# Reshaping a helical minibinder against 2-dehydropantoate 2-reductase

A lone tyrosine stands out among the leucines, prolines and alanines of this site on 2-dehydropantoate 2-reductase from Gallaecimonas. A 68-residue minibinder was modelled against that largely nonpolar surface and mutated in successive trials. All structures and effects on binding were computed, not measured.

Target sequence: MAGAGCIGTWLGARLQAAGVDVTYLGRAATQARLAKGLTISGLGDPLSLAELKVVQQADGPFDWVIVACKRTDTEALLGAIAPALASQPTLIVAQNGLGAAERVAALSGCNAQPIMVPFNLVWRGQGQLHQGTGGQVMVPKALGAFAHAWGAQAVEDIQGVLAGKLLLNLNNAINGLCGLPLVEELSQRGYRQVLAGAQKEALKVFKAMGVKPAKLTGAPPALLPYVLALPDGAFSRLAKELLAMDSQARSSLYDDLAAGRATEIAFLNGYVVAQGEKLGVETPINRHLQALVREAERAGQCPGLGADALLP

Starting binder: MKIKFDIDSEDEEVDEETFFAAIDILTDYYDNGGSSEEEEELVEQAFDYLVKKYPISETLLSMYNFMQ

Here is the predicted structure of the unmutated complex.
């Protein structure tokens, strides 16, 4: 069973195309969206399915359940599918941050396995799903049987992969609080120095946890803070391709603040803070960023903060 | 400055001494405005080392993409 959001539908549809019996969970609007089938376009292999089994309630039994909702919706989803959990499916957790699968396991009483989905997906019309960015799905060896259908890499240390991604996602708070396009924010050393400081704190926390963040691309995670802290002239030369990207794009955390929605801050910078407190590691920059985002959530808008305001 | 950049090294381990030397050269040049031919050559070697040894641009693009 897969929740029929963007990520859940993508994961489910790839399995369905490989011959797996997939049921999609969605409301009446989702049933209508998928009533004439699905097409996947953009980056990655194209896919077309003429028919998807979409239900509004799912009692099971299921062998597998894909949990791909926002972290803020996890409890509501698990409550809504409680009858399906009676068969003790394995839950596949495609959510941002560390600790997501552990939380899903604790709330559901089921075995839960995390995966990492590196790209974004958006609906572009009736049954039209668009993959806007690239990258390879990463799965633990326990999910190696699904790797072919997803074009995924099976990895020894999925926790290290999620930690490596979290280091990069620590910028979401900085972007949401400043309200600038990502390219404009990252072109300014002041904001990059805040990110570098937040990452150095997180690296100390991960070391105390016994988690080694993976090198998701070519640069070791421990070196990235020092590249970010370079003067603008040096950084812009190393980052030409990034700075040439969409000049209007902002983070998903900015979008949540601008819309007056709850953010995932507790599961990003807030996770680093919570683990630091548990392990006796100081995280003043991450704590300050979390506090500012929570204030912005209460205000229902982006505060438009400069880089100096983001330091404690 | 007598720093040797090992651009052709097959060693996959982090050479922290050389990495931080490259960072220091770039930081000093752009902050302090060096202009001698010798300084500019060291700056070019520092960039070449960082780009060849570490695909920094790919890491930064991944960061952009993960912000959803």
């Amino acid at each position: 069973m897969a929740g029929a959001g963007c990520i859940g539908t993508w994961l489910g549809a790839r399995l369905q195309a490989a011959g797996v019996d997939v049921t999609y969970l969605g409301r009446a609007a989702t049933q209508a969206r998928l009533a004439k089938g699905l097409t996947i376009s953009g980056l990655g292999d194209p896919l077309s399915l003429a028919e998807l089994k979409v239900v509004q309630q799912a009692d099971g039994p299921f062998d597998w359940v894909i949990v791909a909702c926002k972290r803020t919706d996890t409890e509501a989803l698990l409550g809504a599918i409680a009858p399906a959990l009676a068969s003790q499916p394995t839950l596949i957790v495609a959510q941002n941050g560390l600790g997501a699968a552990e939380r899903v396991a604790a709330l559901s009483g089921c075995n839960a396995q995390p995966i990492m989905v590196p790209f974004n997906l958006v609906w572009r019309g009736q049954g039209q799903l668009h993959q806007g960015t690239g990258g390879q799905v990463m799965v633990p060896k326990a999910l190696g049987a699904f790797a072919h259908a997803w074009g995924a890499q099976a990895v020894e240390d999925i926790q290290g992969v999620l930690a490596g991604k979290l280091l990069l996602n620590l910028n979401n708070a900085i972007n949401g609080l400043c309200g600038l396009p990502l390219v404009e924010e990252l072109s300014q050393r002041g904001y990059r120095q805040v990110l570098a400081g937040a990452q150095k704190e997180a690296l100390k926390v991960f070391k105390a946890m016994g988690v080694k963040p993976a090198k998701l691309t070519g640069a070791p995670p421990a070196l990235l803070p020092y590249v970010l802290a370079l003067p603008d002239g040096a950084f812009s030369r190393l980052a030409k391709e990034l700075l040439a990207m969409d000049s209007q794009a902002r983070s998903s955390l900015y979008d949540d603040l601008a819309a007056g929605r709850a953010t995932e801050i507790a599961f990003l910078n807030g996770y680093v803070v919570a683990q630091g407190e548990k392990l006796g590691v100081e995280t003043p920059i991450n704590r300050h960023l979390q506090a500012l985002v929570r204030e912005a959530e209460r205000a229902g808008q982006c505060p438009g903060l400069g880089a100096d305001a983001l330091l404690p | 400055m007598k720093i040797k950049f090992d651009i052709d090294s097959e060693d996959e381990e982090v050479d922290e001494e050389t990495f931080f030397a490259a960072i220091d050269i770039l930081t000093d040049y752009y902050d302090n405005g060096g202009s001698s031919e010798e300084e500019e050559e060291l700056v070019e070697q520092a960039f070449d080392y960082l780009v060849k040894k570490y695909p920094i641009s790919e890491t930064l693009l991944s960061m952009y993409n993960f912000m959803q």

The binder's first two helices lay across the target from Pro220 to Leu238, a stretch that includes that tyrosine, Tyr226. The third helix reached toward target Leu168 and Leu182. Each trial mutated the current lead, the best binder up to that point.

## Trial 1: Phe47→Leu, Tyr54→Phe

Together, Phe47→Leu and Tyr54→Phe in helix 2 were predicted to be severely damaging. Phe47 had rested against target Ala234, Arg237 and Leu238, whereas the smaller leucine met Leu230 and Pro231 in a shifted pose. Position 54 kept its partners, but binder Val14 and Phe19 lost target Leu223. The repositioning may explain the setback, though neither mutation was isolated.

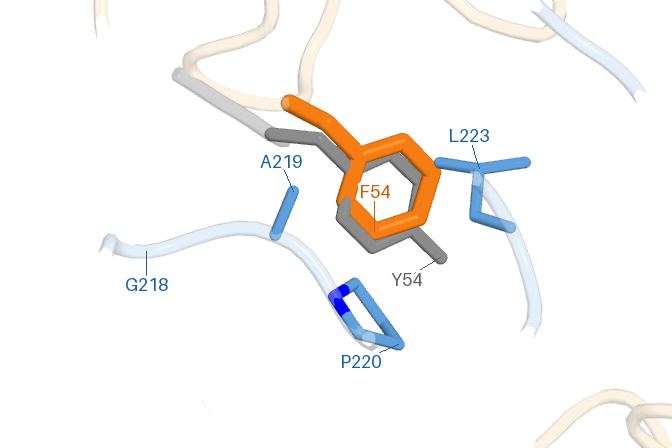
Tyr54→Phe near target Pro220 and Leu223, with the old side chain gray, the new one orange and target residues blue. Here and below, any dashes link polar atoms that lie close in one sampled model; a bond that most other predictions lack is treated as absent in the text.

## Trial 2: Phe47→Leu, Tyr54→Leu, Leu61→Tyr

With Phe47→Leu, Tyr54→Leu and Leu61→Tyr, predicted affinity decreased sharply, so the starting binder remained the current lead. The pose moved again, placing Leu47 against target Leu230 and Pro231. Lacking a ring, Leu54 held target Leu223 but lost Pro220, while Tyr61 kept the contact with target Met245. The recurring displacement suggests a cause shared with trial 1.

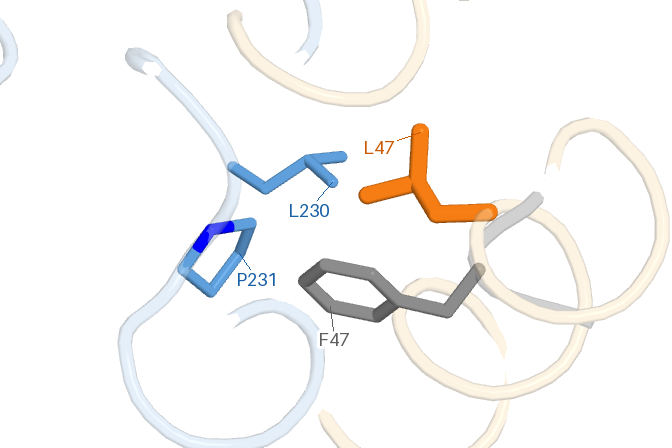
Phe47→Leu beside target Leu230 and Pro231, with the old binder laid onto the new pose.

## Trial 3: Tyr54→Phe, Ser62→Ile

The binder carrying Tyr54→Phe and Ser62→Ile was predicted to bind more tightly and became the current lead. Phe54 kept target Pro220 and Leu223 and added Ala219, Leu224 and Val227. Ser62 had only grazed target Leu168 and Thr217, whereas isoleucine settled against Thr217. Shedding hydroxyl groups plausibly suited these mostly nonpolar surroundings, although trial 1 showed that Phe54 did not guarantee broader packing.

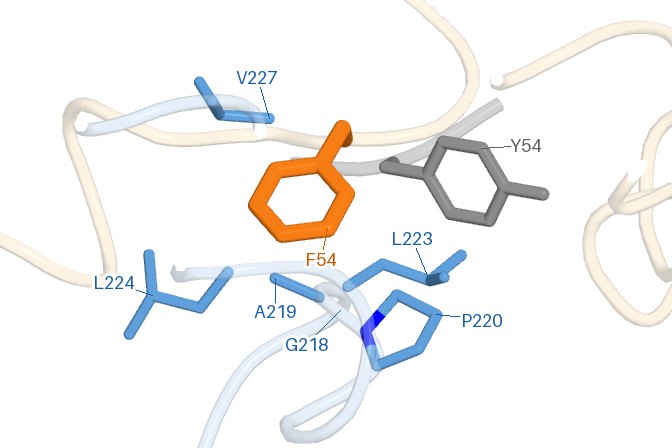
Tyr54→Phe among target Ala219, Pro220, Leu223, Leu224 and Val227.

## Trial 4: Ile23→Leu, Gln68→Glu

Ile23→Leu with Gln68→Glu underperformed the current lead in silico. Ile23 had touched target Tyr226, Val227 and Leu230, but leucine, which branches farther from the backbone, missed Val227. Glu68 stayed against target Asn120 but lost glutamine's hydrogen bond to the backbone of target Arg250, perhaps because a carboxylate cannot donate one. Either loss could have mattered.

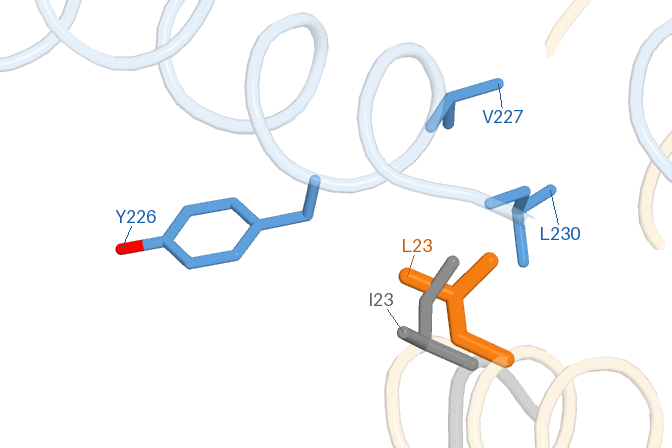
Ile23→Leu beside target Tyr226, Val227 and Leu230.

## Trial 5: Thr27→Met, Tyr30→Trp, Lys53→Pro

Predicted affinity decreased with Thr27→Met, Tyr30→Trp and Lys53→Pro, and none was kept. Position 27 traded target Pro231 for Leu230. The larger Trp30 reached only the tyrosine's partners, target Pro231, Gly233 and Ala234. Pro53 lost a faint contact with target Gly218 and, lacking a backbone amide hydrogen, may have strained helix 2. Its neighbour Phe54 also lost target Leu224.

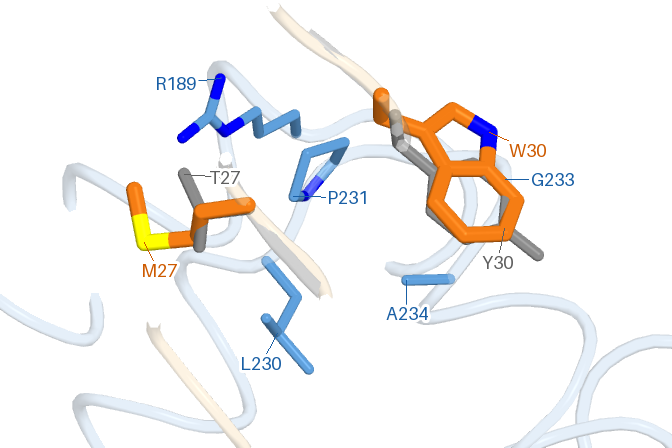
Tyr30→Trp and Thr27→Met near target Leu230, Pro231, Gly233 and Ala234.

## Trial 6: Phe47→Leu, Pro55→Gly, Thr59→Ala

The combination of Phe47→Leu, Pro55→Gly and Thr59→Ala was predicted to be advantageous, and all three joined the current lead. The pose shifted, but this time Leu47 stayed on target Arg237 and Leu238. Gly55 gave up target Gly218, and Ala59 touched target Thr217 without threonine's hydrogen bond.

Elsewhere, binder Tyr30 gained a hydrogen bond to target Arg237, while binder Leu60 and Leu61 picked up target Leu238 and Leu242, respectively. Smaller side chains and a more flexible loop may have let helix 3 settle differently, but no single mutation can take the credit.

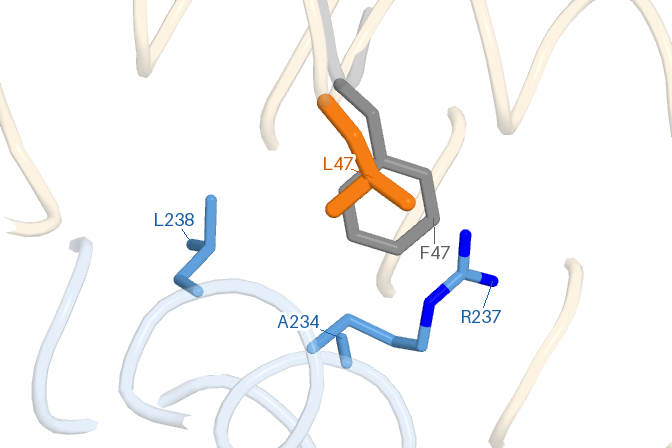
Phe47→Leu beside target Ala234, Arg237 and Leu238.

## Trial 7: Ile3→Val, Phe66→Tyr

Ile3→Val and Phe66→Tyr were predicted to be tolerated, with no gain to carry forward. Position 3 had no lasting contact in either form. Tyr66 sat among the same target residues as phenylalanine: Met116, Pro118, Lys165, Leu168 and Leu216. The ring apparently supplied the packing, with room left for a hydroxyl.

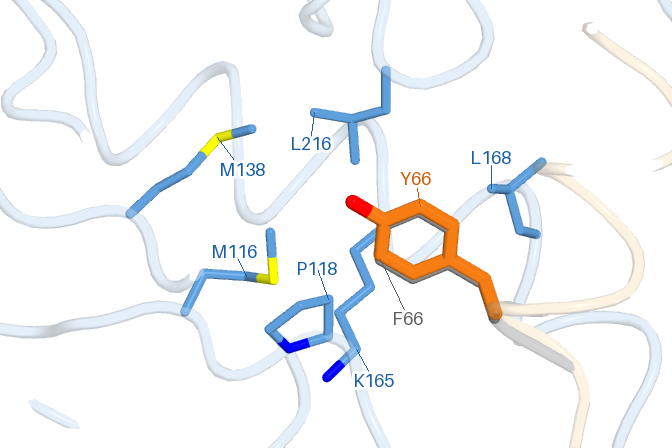
Phe66→Tyr among target Met116, Pro118, Lys165, Leu168 and Leu216.

## Trial 8: Thr27→Asn, Asn65→Asp

After Thr27→Asn and Asn65→Asp, predicted affinity was essentially unchanged, and the current lead stood. Asn27 exchanged packing against target Pro231 for a hydrogen bond to Arg189. Asp65 lost asparagine's hydrogen bond to the backbone of target Gly134 and merely brushed Thr133. Binder Tyr30 also lost its bond to target Arg237. These changes may have offset one another, or each counted for little.

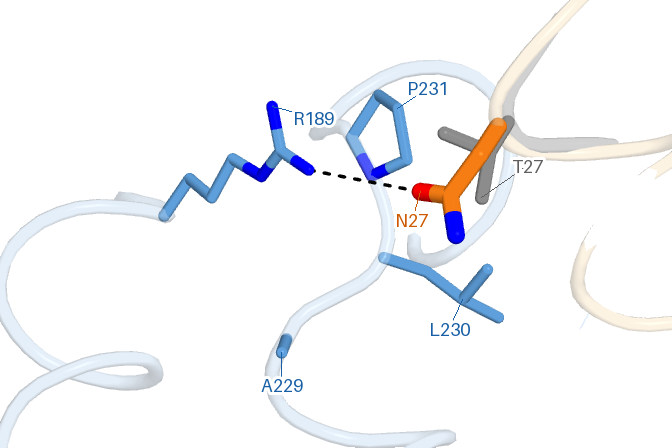
Thr27→Asn near target Arg189 and Pro231.

## Trial 9: Thr27→Asn, Asn65→Asp, Phe66→Tyr

Combining Thr27→Asn, Asn65→Asp and Phe66→Tyr roughly matched the current lead in silico without replacing it. Asn27 again bonded to target Arg189, Asp65 let go of target Gly134, and Tyr66 preserved the ring's contacts. Binder Tyr30 kept its hydrogen bond this time, so the similar outcome suggests that this bond was not decisive.

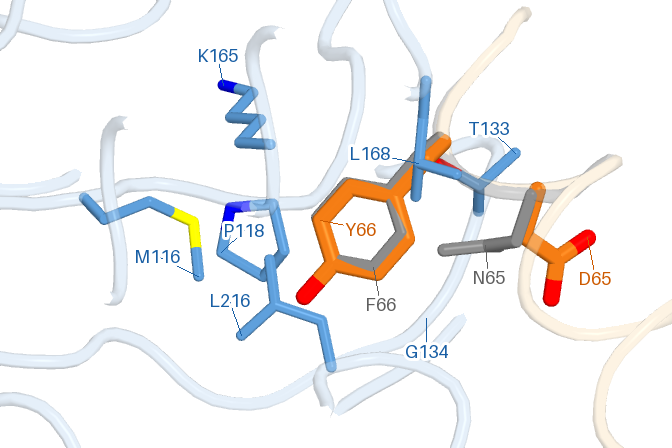
Phe66→Tyr and Asn65→Asp near target Pro118, Thr133, Gly134 and Leu168.

## Trial 10: Asn65→Asp, Phe66→Tyr

On their own, Asn65→Asp and Phe66→Tyr were predicted to be neutral and were not adopted. The bond to target Gly134 disappeared again, while the ring at position 66 kept its neighbours. Since Asn27 was not there to compensate, that bond probably contributed little.

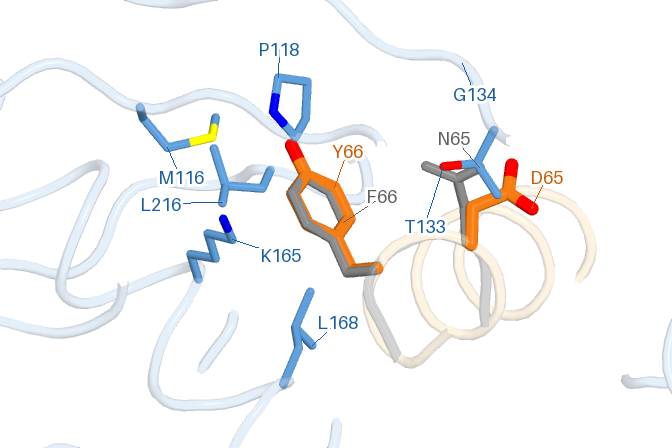
Phe66→Tyr and Asn65→Asp with target Met116, Thr133, Gly134, Lys165 and Leu216.

## Trial 11: Glu10→Asn, Leu60→Gln, Met63→Asp

The variant with Glu10→Asn, Leu60→Gln and Met63→Asp was predicted to bind far more weakly. Leu60 had nestled against target Phe235, Leu238 and Ala239, and Met63 against target Leu168, Leu186 and Leu228. Neither replacement held a stable contact, the pose shifted, and binder Ile23 lost target Tyr226 and Val227.

Position 10 made no steady contact before or after, which points to the helix 3 pair as the likely cause. Burying an amide or a charge strips away its water, and nonpolar side chains offer no hydrogen bonds in return.

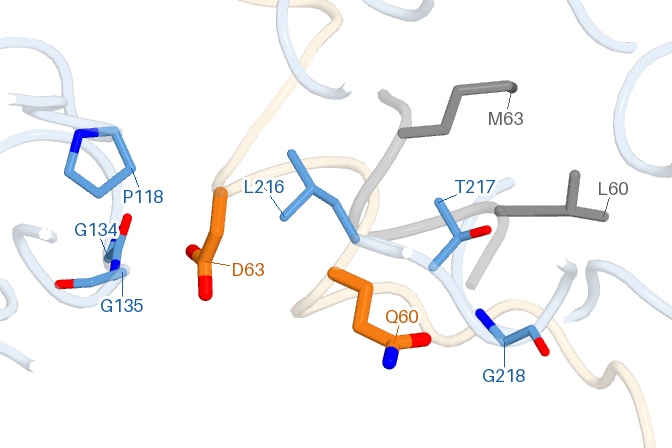
Met63→Asp and Leu60→Gln with target Pro118, Gly134, Leu216 and Thr217, the old binder laid onto the new pose.

## Trial 12: Thr27→Asn, Phe66→Tyr

Pairing Thr27→Asn with Phe66→Tyr left predicted affinity about level, and the current lead stayed. Asn27 once more swapped target Pro231 for a bond to Arg189, and Tyr66 packed as phenylalanine had. With binder Asn65 intact, it seems unlikely that Asp65 had been masking a benefit earlier.

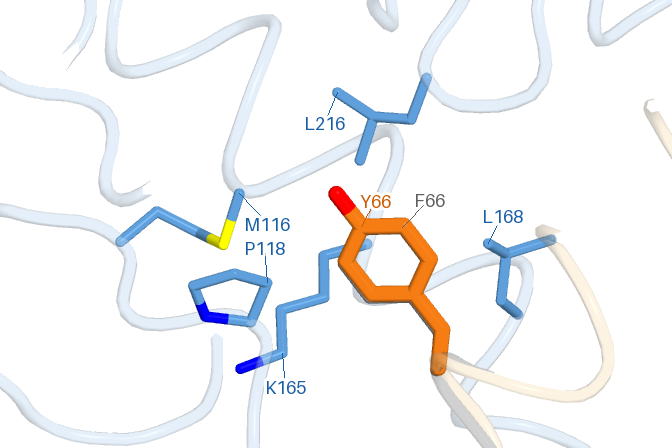
Phe66→Tyr beside target Met116, Pro118, Lys165, Leu168 and Leu216.

## Trial 13: Thr27→Asn, Met67→Ile

Thr27→Asn with Met67→Ile was predicted to be tolerated, though no better than the current lead. Asn27 bonded to target Arg189, while binder Tyr30 lost its bond to target Arg237. Ile67 retained target Asn171 and Leu182 and exchanged Leu186 for Leu168, suggesting that another aliphatic side chain could stand in for methionine.

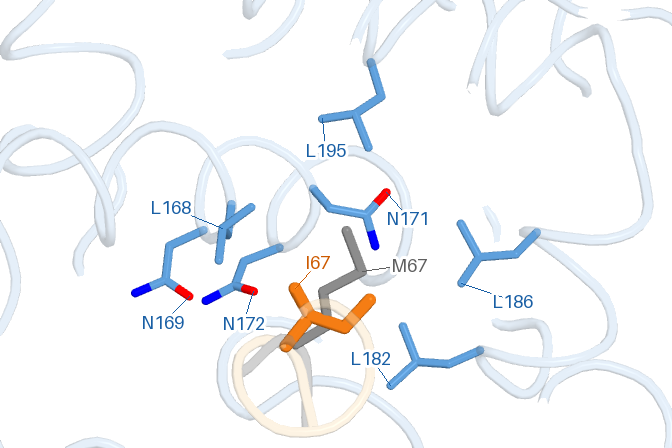
Met67→Ile among target Leu168, Asn171, Leu182 and Leu186.

## Trial 14: Ile7→Val, Leu26→Phe, Ser57→Tyr

Ile7→Val, Leu26→Phe and Ser57→Tyr together underperformed in silico. Val7 gained a contact with target Ala214, and position 26 moved from target Leu230 to Ala234 and Leu238. Tyr57 leaned on target Leu238 but lost serine's hydrogen bond to its backbone. Binder Leu47 and Met63 lost target Leu238 and Leu186, respectively. The new rings may have crowded a patch that was already well filled.

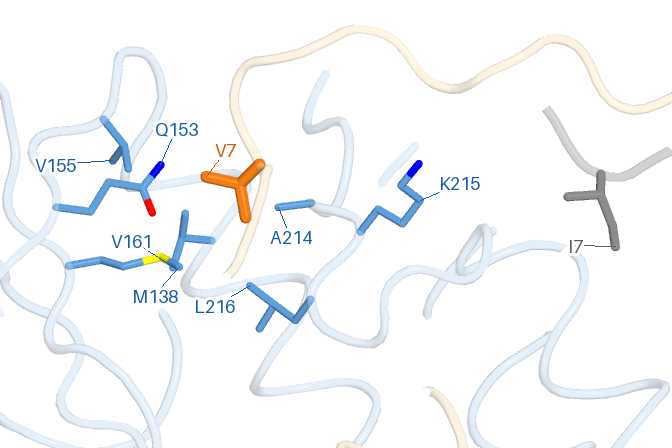
Ile7→Val near target Ala214, Lys215 and Leu216, with the old binder laid onto the new pose.

## What this target wants from a binder

The best design came from trial 6 and was predicted to bind more tightly than the start. It carried Phe47→Leu, Tyr54→Phe, Pro55→Gly, Thr59→Ala and Ser62→Ile.

Final binder: MKIKFDIDSEDEEVDEETFFAAIDILTDYYDNGGSSEEEEELVEQALDYLVKKFGISEALLIMYNFMQ

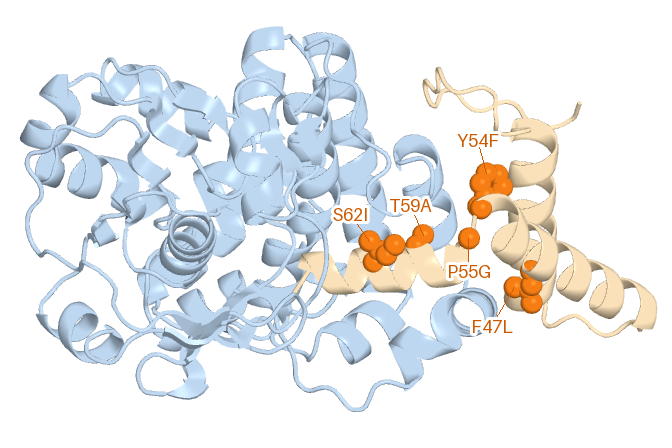
The final complex, with the target pale blue, the binder pale orange and side chains that differ from the start as orange spheres.

The predictions favor a continuous nonpolar face. Binder Phe19, Ile23 and Phe54 covered the target helix around Leu223, Tyr226 and Val227, while binder Leu47, Leu50 and Ile56 gathered around target Leu238. On helix 3, the models favor hydrophobic side chains at positions 60 and 63, and they accept phenylalanine or tyrosine at 66 and methionine or isoleucine at 67. Binder Asp31 and Glu44 formed salt bridges with target Arg189 and Arg237, but their value went untested. Hydrogen bonds at binder positions 27 and 65 appeared optional.

The changes to avoid, each seen only in combination, are chiefly polar or charged residues at 60 and 63, followed by bulky rings at 26 and 57, proline at 53, and leucine at 23 paired with glutamate at 68. Context also matters: the predictions favor Leu47 with Phe54 when Gly55, Ala59 and Ile62 accompany them, and strongly disfavor the same pair alone.